Fitting a nanobody to a TerB family protein

How does a binder grip a surface where oily side chains lie among charged ones? Covering hydrocarbon is generally favorable, but covering a charge costs it the water around it. This mixed surface is the problem posed by a largely helical site on a TerB family tellurite resistance protein from Phaeodactylibacter sp.

The target sequence is: MQHDWTYDEFSTFAMLYATSINTDVEPEDEELIRKRVDEATFRKMKEVFQNCSDIKCIDILRAYHDKYMADEPSRQRLLDDVRKLFEADEKYTNFERELVHMFKMVL

The starting nanobody is: QVQLVESGGGLVQPGRSLRLSCAASGYDLSILLMAWYRQAPGKQRELVASINIGGRTEYADSVKGRFTISRDNGKNTVYLQMNSLKPEDTAVYYCNVPGLDYWGQGTQVTVSS

This is the structural model for those sequences.
Amino acid sequence: MQHDWTYDEFSTFAMLYATSINTDVEPEDEELIRKRVDEATFRKMKEVFQNCSDIKCIDILRAYHDKYMADEPSRQRLLDDVRKLFEADEKYTNFERELVHMFKMVL
Amino acid sequence: QVQLVESGGGLVQPGRSLRLSCAASGYDLSILLMAWYRQAPGKQRELVASINIGGRTEYADSVKGRFTISRDNGKNTVYLQMNSLKPEDTAVYYCNVPGLDYWGQGTQVTVSS
């Protein structure tokens, strides 16, 4: 079990995963994520993310289902935060699709 | 209701190849992280390979360089190409979406002389 992450830590990890899905790494996307939280949080979550396989990333996100994604308002909070960061970016759309399927997996 | 159907298994000699197929109904496989797992008798199910929505692949060390996972979005099908098969690859092979609590019958692969 991962340490008990705050929402800032969890959402930072989720956003890092979202930016990696298409195998393109853009400095602008990373900088947007970095500016969202304090530097210590960003550095911590980037280190965790860099050591995770895709399966591990999904396992971690699912492990926080009850804490951050259990009901519609909580799921919408995460999607809104991702949308604010990456507005009109196709990475937002791919992440949204992944998140929806994670919800179906749990149910 | 989701249904994942594995096929393509068989009995083969060491060094030969097989291609497994995973067909889905009720899910669009093009938008999912998909994985192949295998389970030998008396052992726990283990991850073999995965492919994410963006096409990135990852492999267990024991199969790296020999197995290739791929996806055909037009057929809603995921494949596992297995080359240079070894007796230790003998197992029932399952495709799955990580975290899904449903498992199909799988397809038996037996590598024996």

Every structure and every change in binding here comes from computation on predicted interfaces, not from measurement. Numbering runs sequentially along each chain, with no antibody scheme. Each candidate changes the best nanobody so far, called the parent, and is compared with it.

Is p.Asn52Ser/p.Gly54Ser tighter, looser or the same? Much looser, the model predicts. In the parent's CDR2, Asn52 hydrogen-bonds to target Asp54, and Gly54 grazes target Ile21 and Asn22. The candidate has no reliable pose, so neither serine can be singled out. The parent stays.

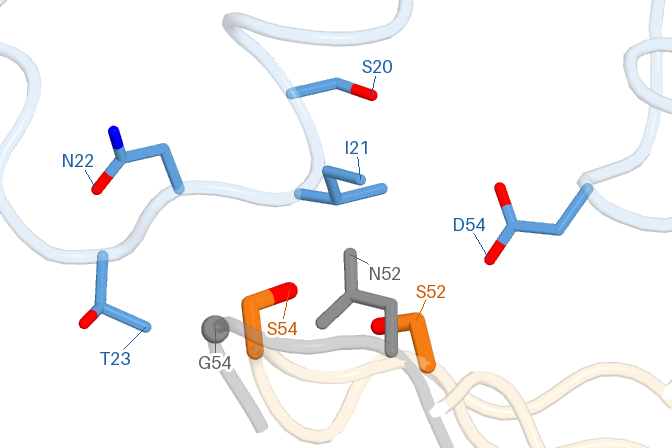
The changes p.Asn52Ser/p.Gly54Ser near target Ile21, Asn22 and Asp54, with old side chains gray, new ones orange and target residues blue. Each close-up shows one of several predicted models, with close polar atoms joined by dashes; the text goes by what most predictions agree on, which may be fewer bonds.

Does p.Leu100Phe compromise binding? No, predicted binding is essentially intact. Leucine and phenylalanine at this CDR3 position both rest against target Met105. The ring finds no new partner, and the parent keeps its leucine.

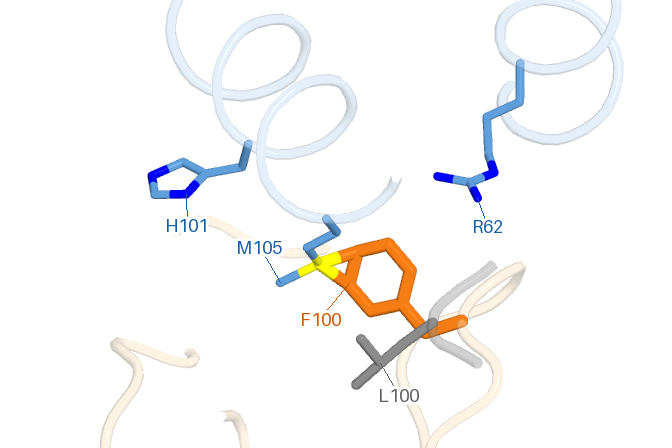
The change p.Leu100Phe with target Arg62, His101 and Met105.

Does p.Ile53Leu/p.Arg56Asn gain or lose affinity? It is predicted to lose a great deal. In CDR2, Ile53 lies against target Ile21 and Glu98, while Arg56 forms a salt bridge with target Asp54 and a hydrogen bond to the backbone of target Ser20. No convincing complex emerges. Short, neutral asparagine cannot replace that salt bridge, a plausible cause, though the leucine may contribute. Both changes are dropped.

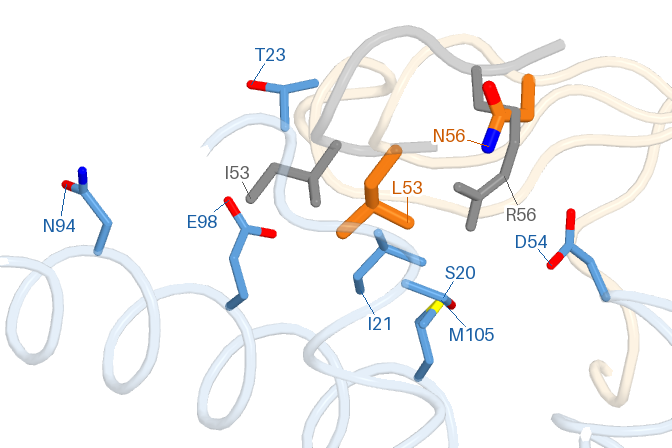
The changes p.Ile53Leu/p.Arg56Asn with target Ser20, Ile21, Asp54 and Glu98.

Is p.Leu33Lys going to bind worse? Yes, far worse in the prediction. Leu33 in CDR1 nestles against target Asp54, Ile55 and Ile58, whereas the lysine candidate cannot be placed with confidence. Despite the nearby aspartate, a charge probably pays too much to sit beside those isoleucines. Leucine stays.

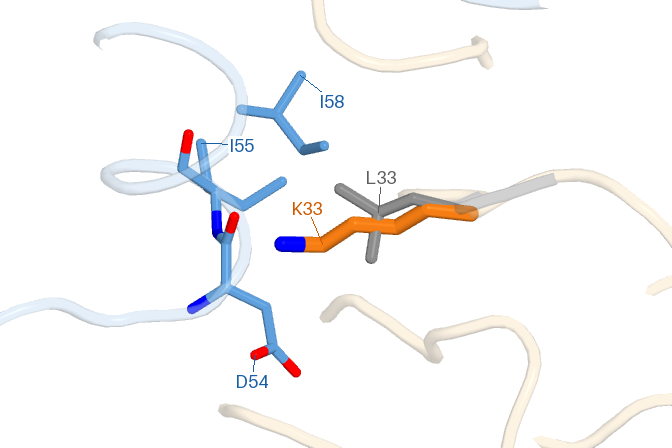
The change p.Leu33Lys laid onto the parent's pose, with target Asp54, Ile55 and Ile58.

What is the net effect of p.Tyr27Trp/p.Asn52Ile? A net gain in predicted binding. Trp27 in CDR1 keeps the tyrosine's contact with target Met105. Ile52 gives up the hydrogen bond to target Asp54 and instead leans on that residue and target Ile21. Binder Leu32 also reaches Ile21, while it and binder Ile31 leave target His101, and binder Leu100 leaves Met105. Better hydrophobic cover of Ile21 may explain the gain, but neither change is isolated. This candidate becomes the parent.

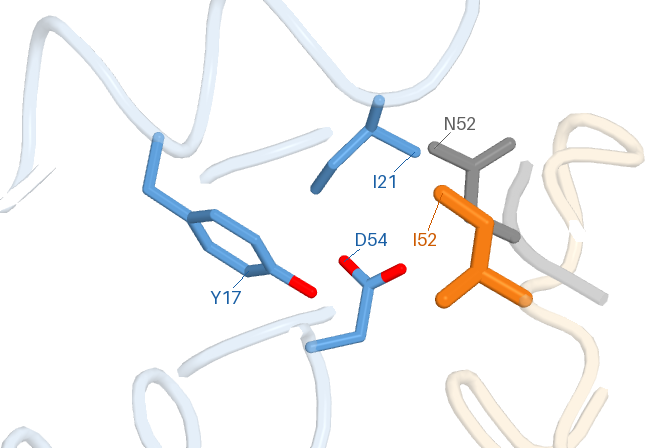
The change p.Asn52Ile with target Tyr17, Ile21 and Asp54.

Does p.Leu33Phe make binding tighter, looser or no different? Far looser, by computation. The phenylalanine keeps leucine's contacts with target Asp54, Ile55 and Ile58 and adds target Met105. The contacts alone do not explain the loss; perhaps a broad, rigid ring fits poorly here. It is discarded.

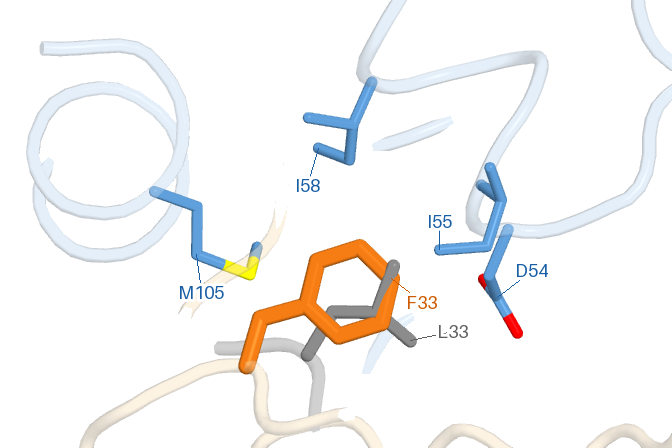
The change p.Leu33Phe with target Asp54, Ile55, Ile58 and Met105.

Is binding compromised by p.Glu58Lys? Yes, it is predicted to weaken. Glu58 in CDR2 sits close to the like charge of target Asp54, but it also hydrogen-bonds to that residue's backbone and lies against it and target Ser53. Lysine only brushes Ser53. The contacts of binder Leu32 with target Ile21 and binder Ser50 with target Ile55 also go, as does a hydrogen bond from binder Arg56 to target Ser20. The glutamate's fit apparently outweighs its repulsion, and it stays.

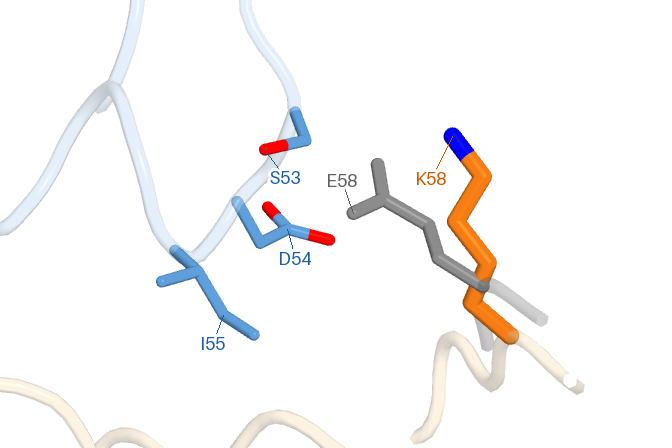
The change p.Glu58Lys with target Ser53, Asp54 and Ile55.

Is affinity gained or lost with p.Leu33Phe/p.Glu58Arg? Much of the predicted affinity is lost. No dependable pose replaces Leu33's packing on target Asp54, Ile55 and Ile58 or Glu58's bond to the Asp54 backbone. Phenylalanine was already damaging alone, so we learn only that arginine does not rescue it. The parent stands.

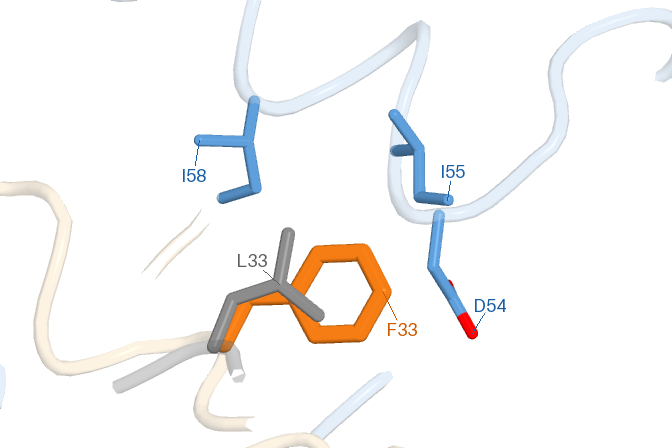
The change p.Leu33Phe with target Asp54, Ile55 and Ile58.

Will p.Ser30Asp/p.Ser50Arg bind worse? Yes, the model expects much worse. Ser30 in CDR1 has no lasting contact with the target, but Ser50 in CDR2 tucks against target Ile55. The candidate's placement is uncertain. A long, charged arginine may not fit where a serine did, although the aspartate cannot be cleared. Both serines remain.

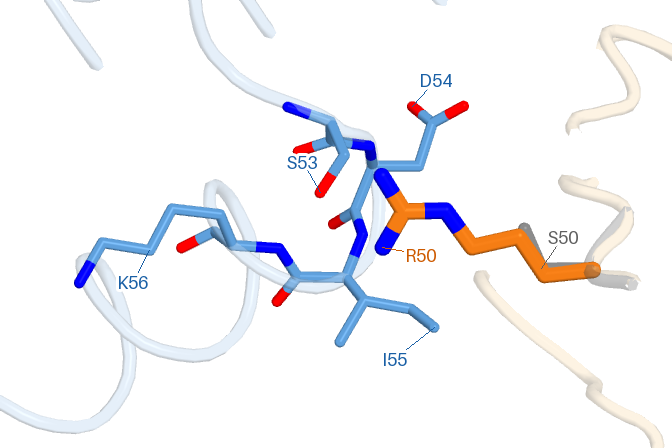
The change p.Ser50Arg laid onto the parent's pose, with target Ser53, Asp54, Ile55 and Lys56.

What does p.Leu32Ile/p.Pro98Ala do on balance? It has little net effect on predicted binding. In CDR1, Leu32 contacts target Ile21, Ile58 and Met105; isoleucine trades Ile58 for target His101 and Met102. In CDR3, Pro98 presses on target Ile55, while alanine merely skims Ile55, Ile58 and Met105. The changes could be individually neutral or could cancel. Neither is kept.

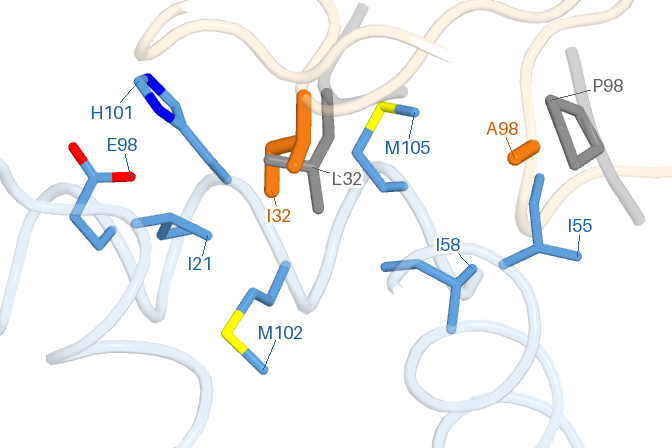
The changes p.Leu32Ile/p.Pro98Ala with target Ile21, Ile55, Ile58, His101, Met102 and Met105.

What is the verdict on p.Glu58Tyr: tighter, looser or the same? Predicted binding is far looser, and no clear pose is found. Tyrosine removes the like charge beside target Asp54, but also the carboxylate that bonds to its backbone. As with lysine, relieving the repulsion seems a poor trade, so Glu58 remains.

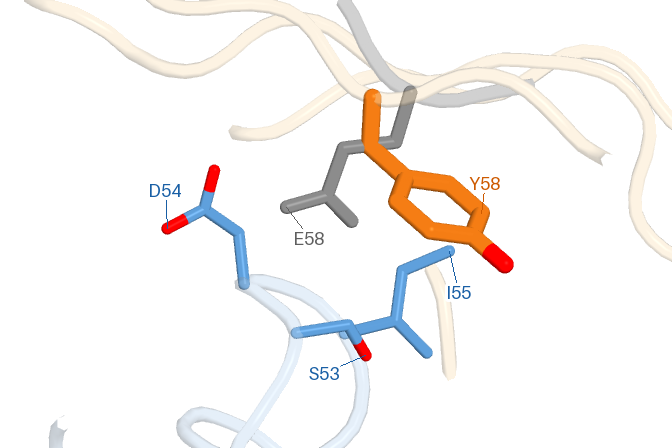
The change p.Glu58Tyr with target Ser53, Asp54 and Ile55.

Does p.Ile31Met harm binding? Yes, severely, according to the model. Ile31 in CDR1 makes no steady target contact in this parent, and methionine only just reaches target His101. These contacts leave the loss unexplained, though the branched isoleucine might help shape the loop. It is retained.

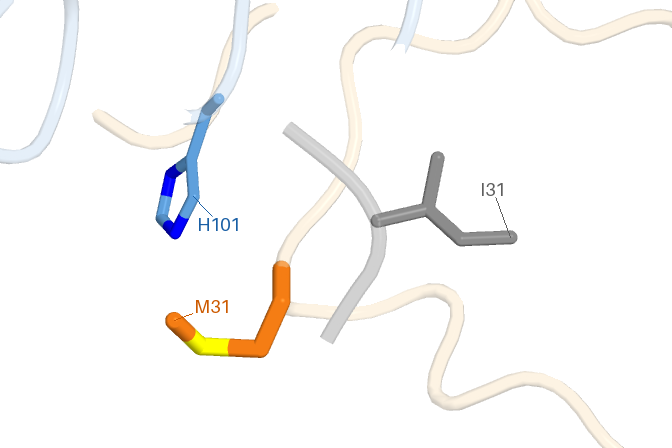
The change p.Ile31Met, with the old binder laid onto the new pose, near target His101.

Does affinity rise or fall with p.Arg56Tyr? The computed affinity falls steeply, and the candidate has no trustworthy pose. Arg56 hydrogen-bonds to target Ser20, including its backbone, and pairs with target Asp54. Tyrosine can donate a hydrogen bond but has no positive charge. Since this change comes alone, it is firmer evidence that the arginine matters. The parent is unchanged.

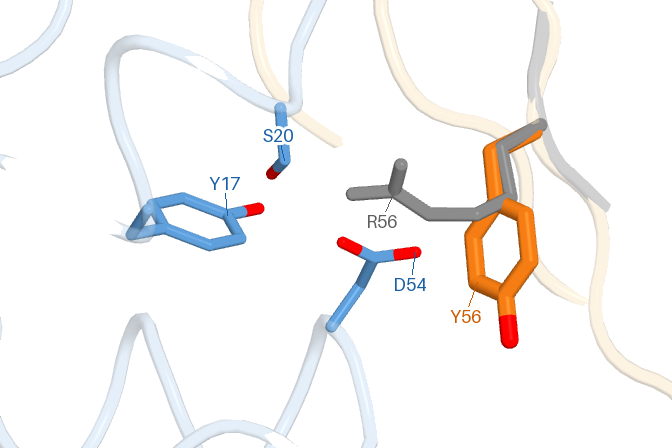
The change p.Arg56Tyr laid onto the parent's pose, with target Tyr17, Ser20 and Asp54.

Is p.Ser30Trp/p.Leu33Ile a worse binder? No, it is predicted to bind about equally. Trp30 reaches target His101 and Met105 where serine had no steady partner, and Ile33 preserves the contacts with target Asp54, Ile55 and Ile58. Position 33 seems to tolerate another aliphatic side chain of leucine's size, unless the tryptophan masks a cost. The pair is not adopted.

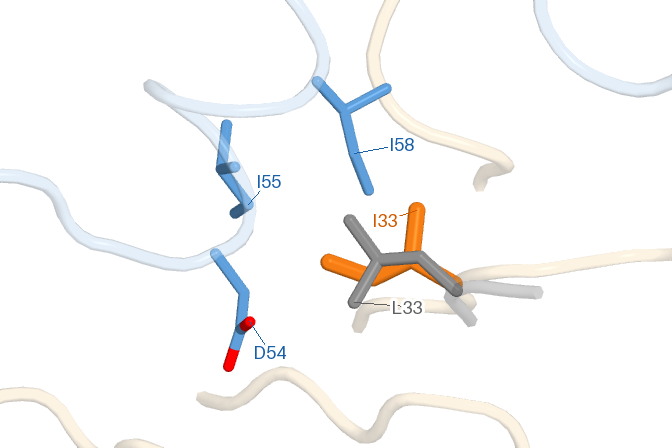
The change p.Leu33Ile with target Asp54, Ile55 and Ile58.

What is the net result of p.Leu100Pro? A gain in modelled binding. Leu100 has no consistent target contact in this parent, whereas proline settles against target Met105. Phenylalanine also touched Met105 in an earlier parent without benefit, so proline's stiffening of the CDR3 backbone may be what counts. This is the new parent.

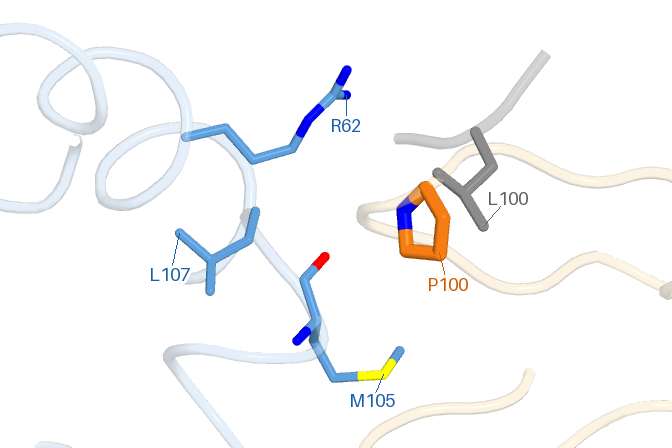
The change p.Leu100Pro with target Arg62, Met105 and Leu107.

Does p.Ile53His tighten binding, loosen it or leave it alone? It loosens it, the model predicts. Ile53 now rests on target His101. Histidine keeps that contact and adds hydrogen bonds to His101 and target Glu98, but binder Leu32 loses target Met102. In this parent, the new bonds may not repay the lost packing and displaced water. The change is set aside.

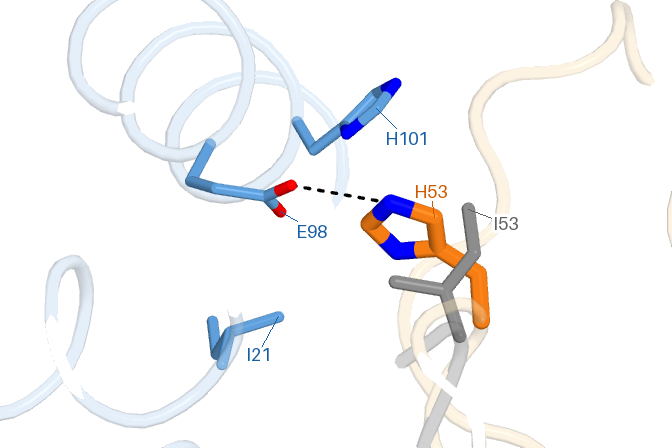
The change p.Ile53His with target Ile21, Glu98 and His101.

Does p.Gly54Arg compromise binding? It doesn't; it strengthens predicted binding. Glycine scarcely meets target Ile21 and Asn22. Arginine lies along Ile21 and forms a salt bridge with target Glu98, while binder Leu29 gains contact with target His101. These additions seem to outweigh the like charge of target Arg97 nearby, and the candidate becomes the parent.

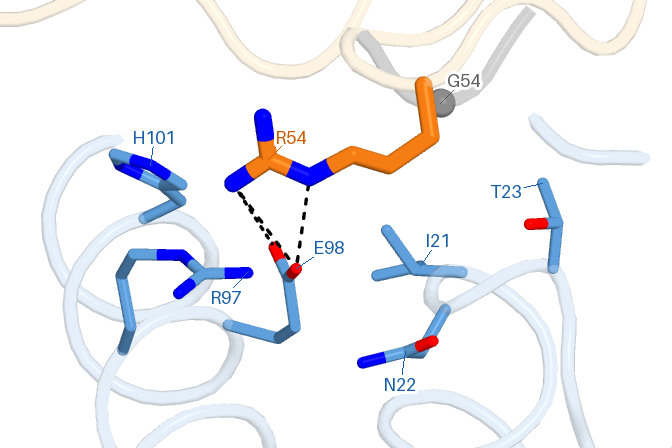
The change p.Gly54Arg with target Ile21, Asn22, Arg97 and Glu98.

Does p.Leu29Ile/p.Leu32Phe gain or lose affinity? It loses heavily in the prediction. In CDR1, Ile29 gives up leucine's contacts with target His101 and Lys104. Phe32 touches target Lys104 and Met105, where Leu32 spanned target Ile21, His101, Met102 and Met105. Binder Trp27 comes off Lys104 and Met105, and binder Arg54 off Ile21, although binder Ile31 and Ser50 pick up target His101 and Ile55, respectively. The ring may displace the loop, but it is not tested alone. The parent stays.

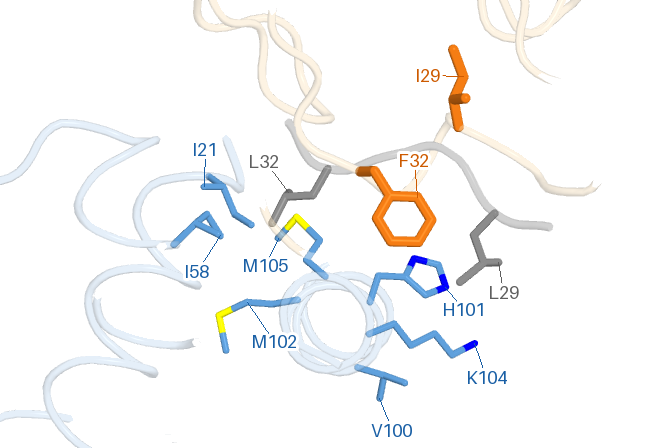
The changes p.Leu29Ile/p.Leu32Phe with target Ile21, His101, Met102, Lys104 and Met105.

Will p.Leu29Gly/p.Ile53His bind worse? No, it is expected to bind better. Gly29 relinquishes target His101 and Lys104, but the backbone of binder Asp28 now hydrogen-bonds to Lys104. His53 keeps isoleucine's contact with His101, adds target Ile21 and hydrogen-bonds to target Glu98. Binder Ser50 gains target Ile55, and binder Arg54 gains target Thr23. Histidine was unfavorable earlier, so context appears to matter: Gly29 may let CDR1 resettle, and Arg54 is also new since then. Both changes are carried forward.

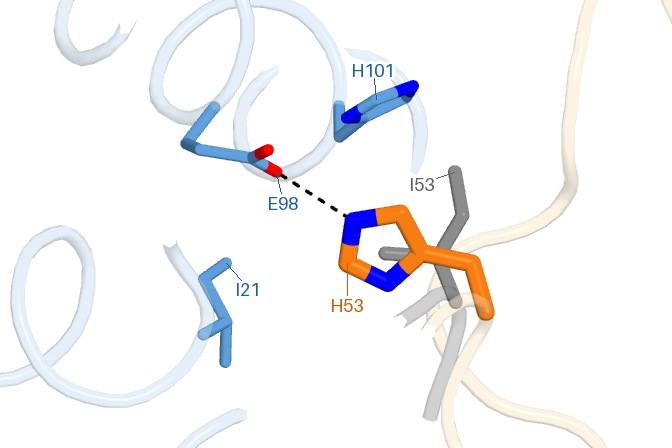
The change p.Ile53His with target Ile21, Glu98 and His101.

That candidate is the best overall, carrying p.Tyr27Trp/p.Leu29Gly/p.Asn52Ile/p.Ile53His/p.Gly54Arg/p.Leu100Pro. It is predicted to bind far better than the starting nanobody, with a confidently modelled interface.

Its sequence is: QVQLVESGGGLVQPGRSLRLSCAASGWDGSILLMAWYRQAPGKQRELVASIIHRGRTEYADSVKGRFTISRDNGKNTVYLQMNSLKPEDTAVYYCNVPGPDYWGQGTQVTVSS

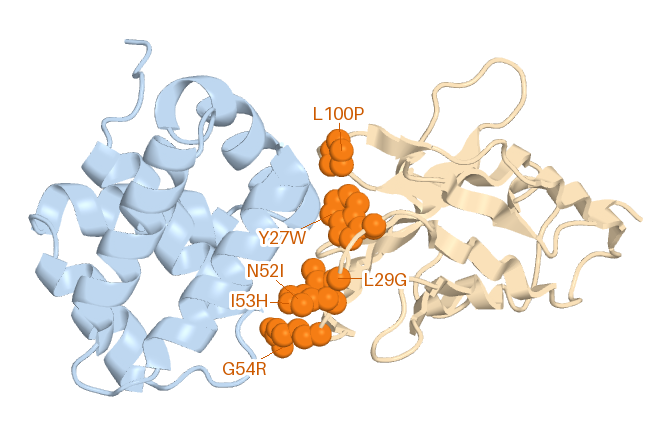
The final complex, with the target pale blue, the binder pale orange and the side chains that differ from the start as orange spheres.

So what does this target want? The predictions favor moderately sized aliphatic side chains at the center: binder Leu33 on target Ile55 and Ile58, Leu32 among target Tyr17, Ile21, His101, Met102 and Met105, and Ile52 on target Ile21. Binder Trp27, Val97 and Pro100 cover target Met105, while Leu47 and the small Ser50 meet target Ile55.

Around that core, they favor well-placed polar groups: binder Arg56 for target Ser20 and Asp54, and binder Glu58 for the Asp54 backbone. Binder His53 suits target Glu98 in the company of Gly29 and Arg54. That arginine helps when introduced, though it ends up against target Thr23 without its salt bridge.

They disfavor a charge or a ring at binder position 33, methionine at 31, and the replacements tried for Arg56 and Glu58. Less certainly, they warn against a ring at 32 or arginine at 50. Throughout, an extra contact or a removed repulsion is no guarantee of better predicted binding; the side chain also has to suit its neighbors.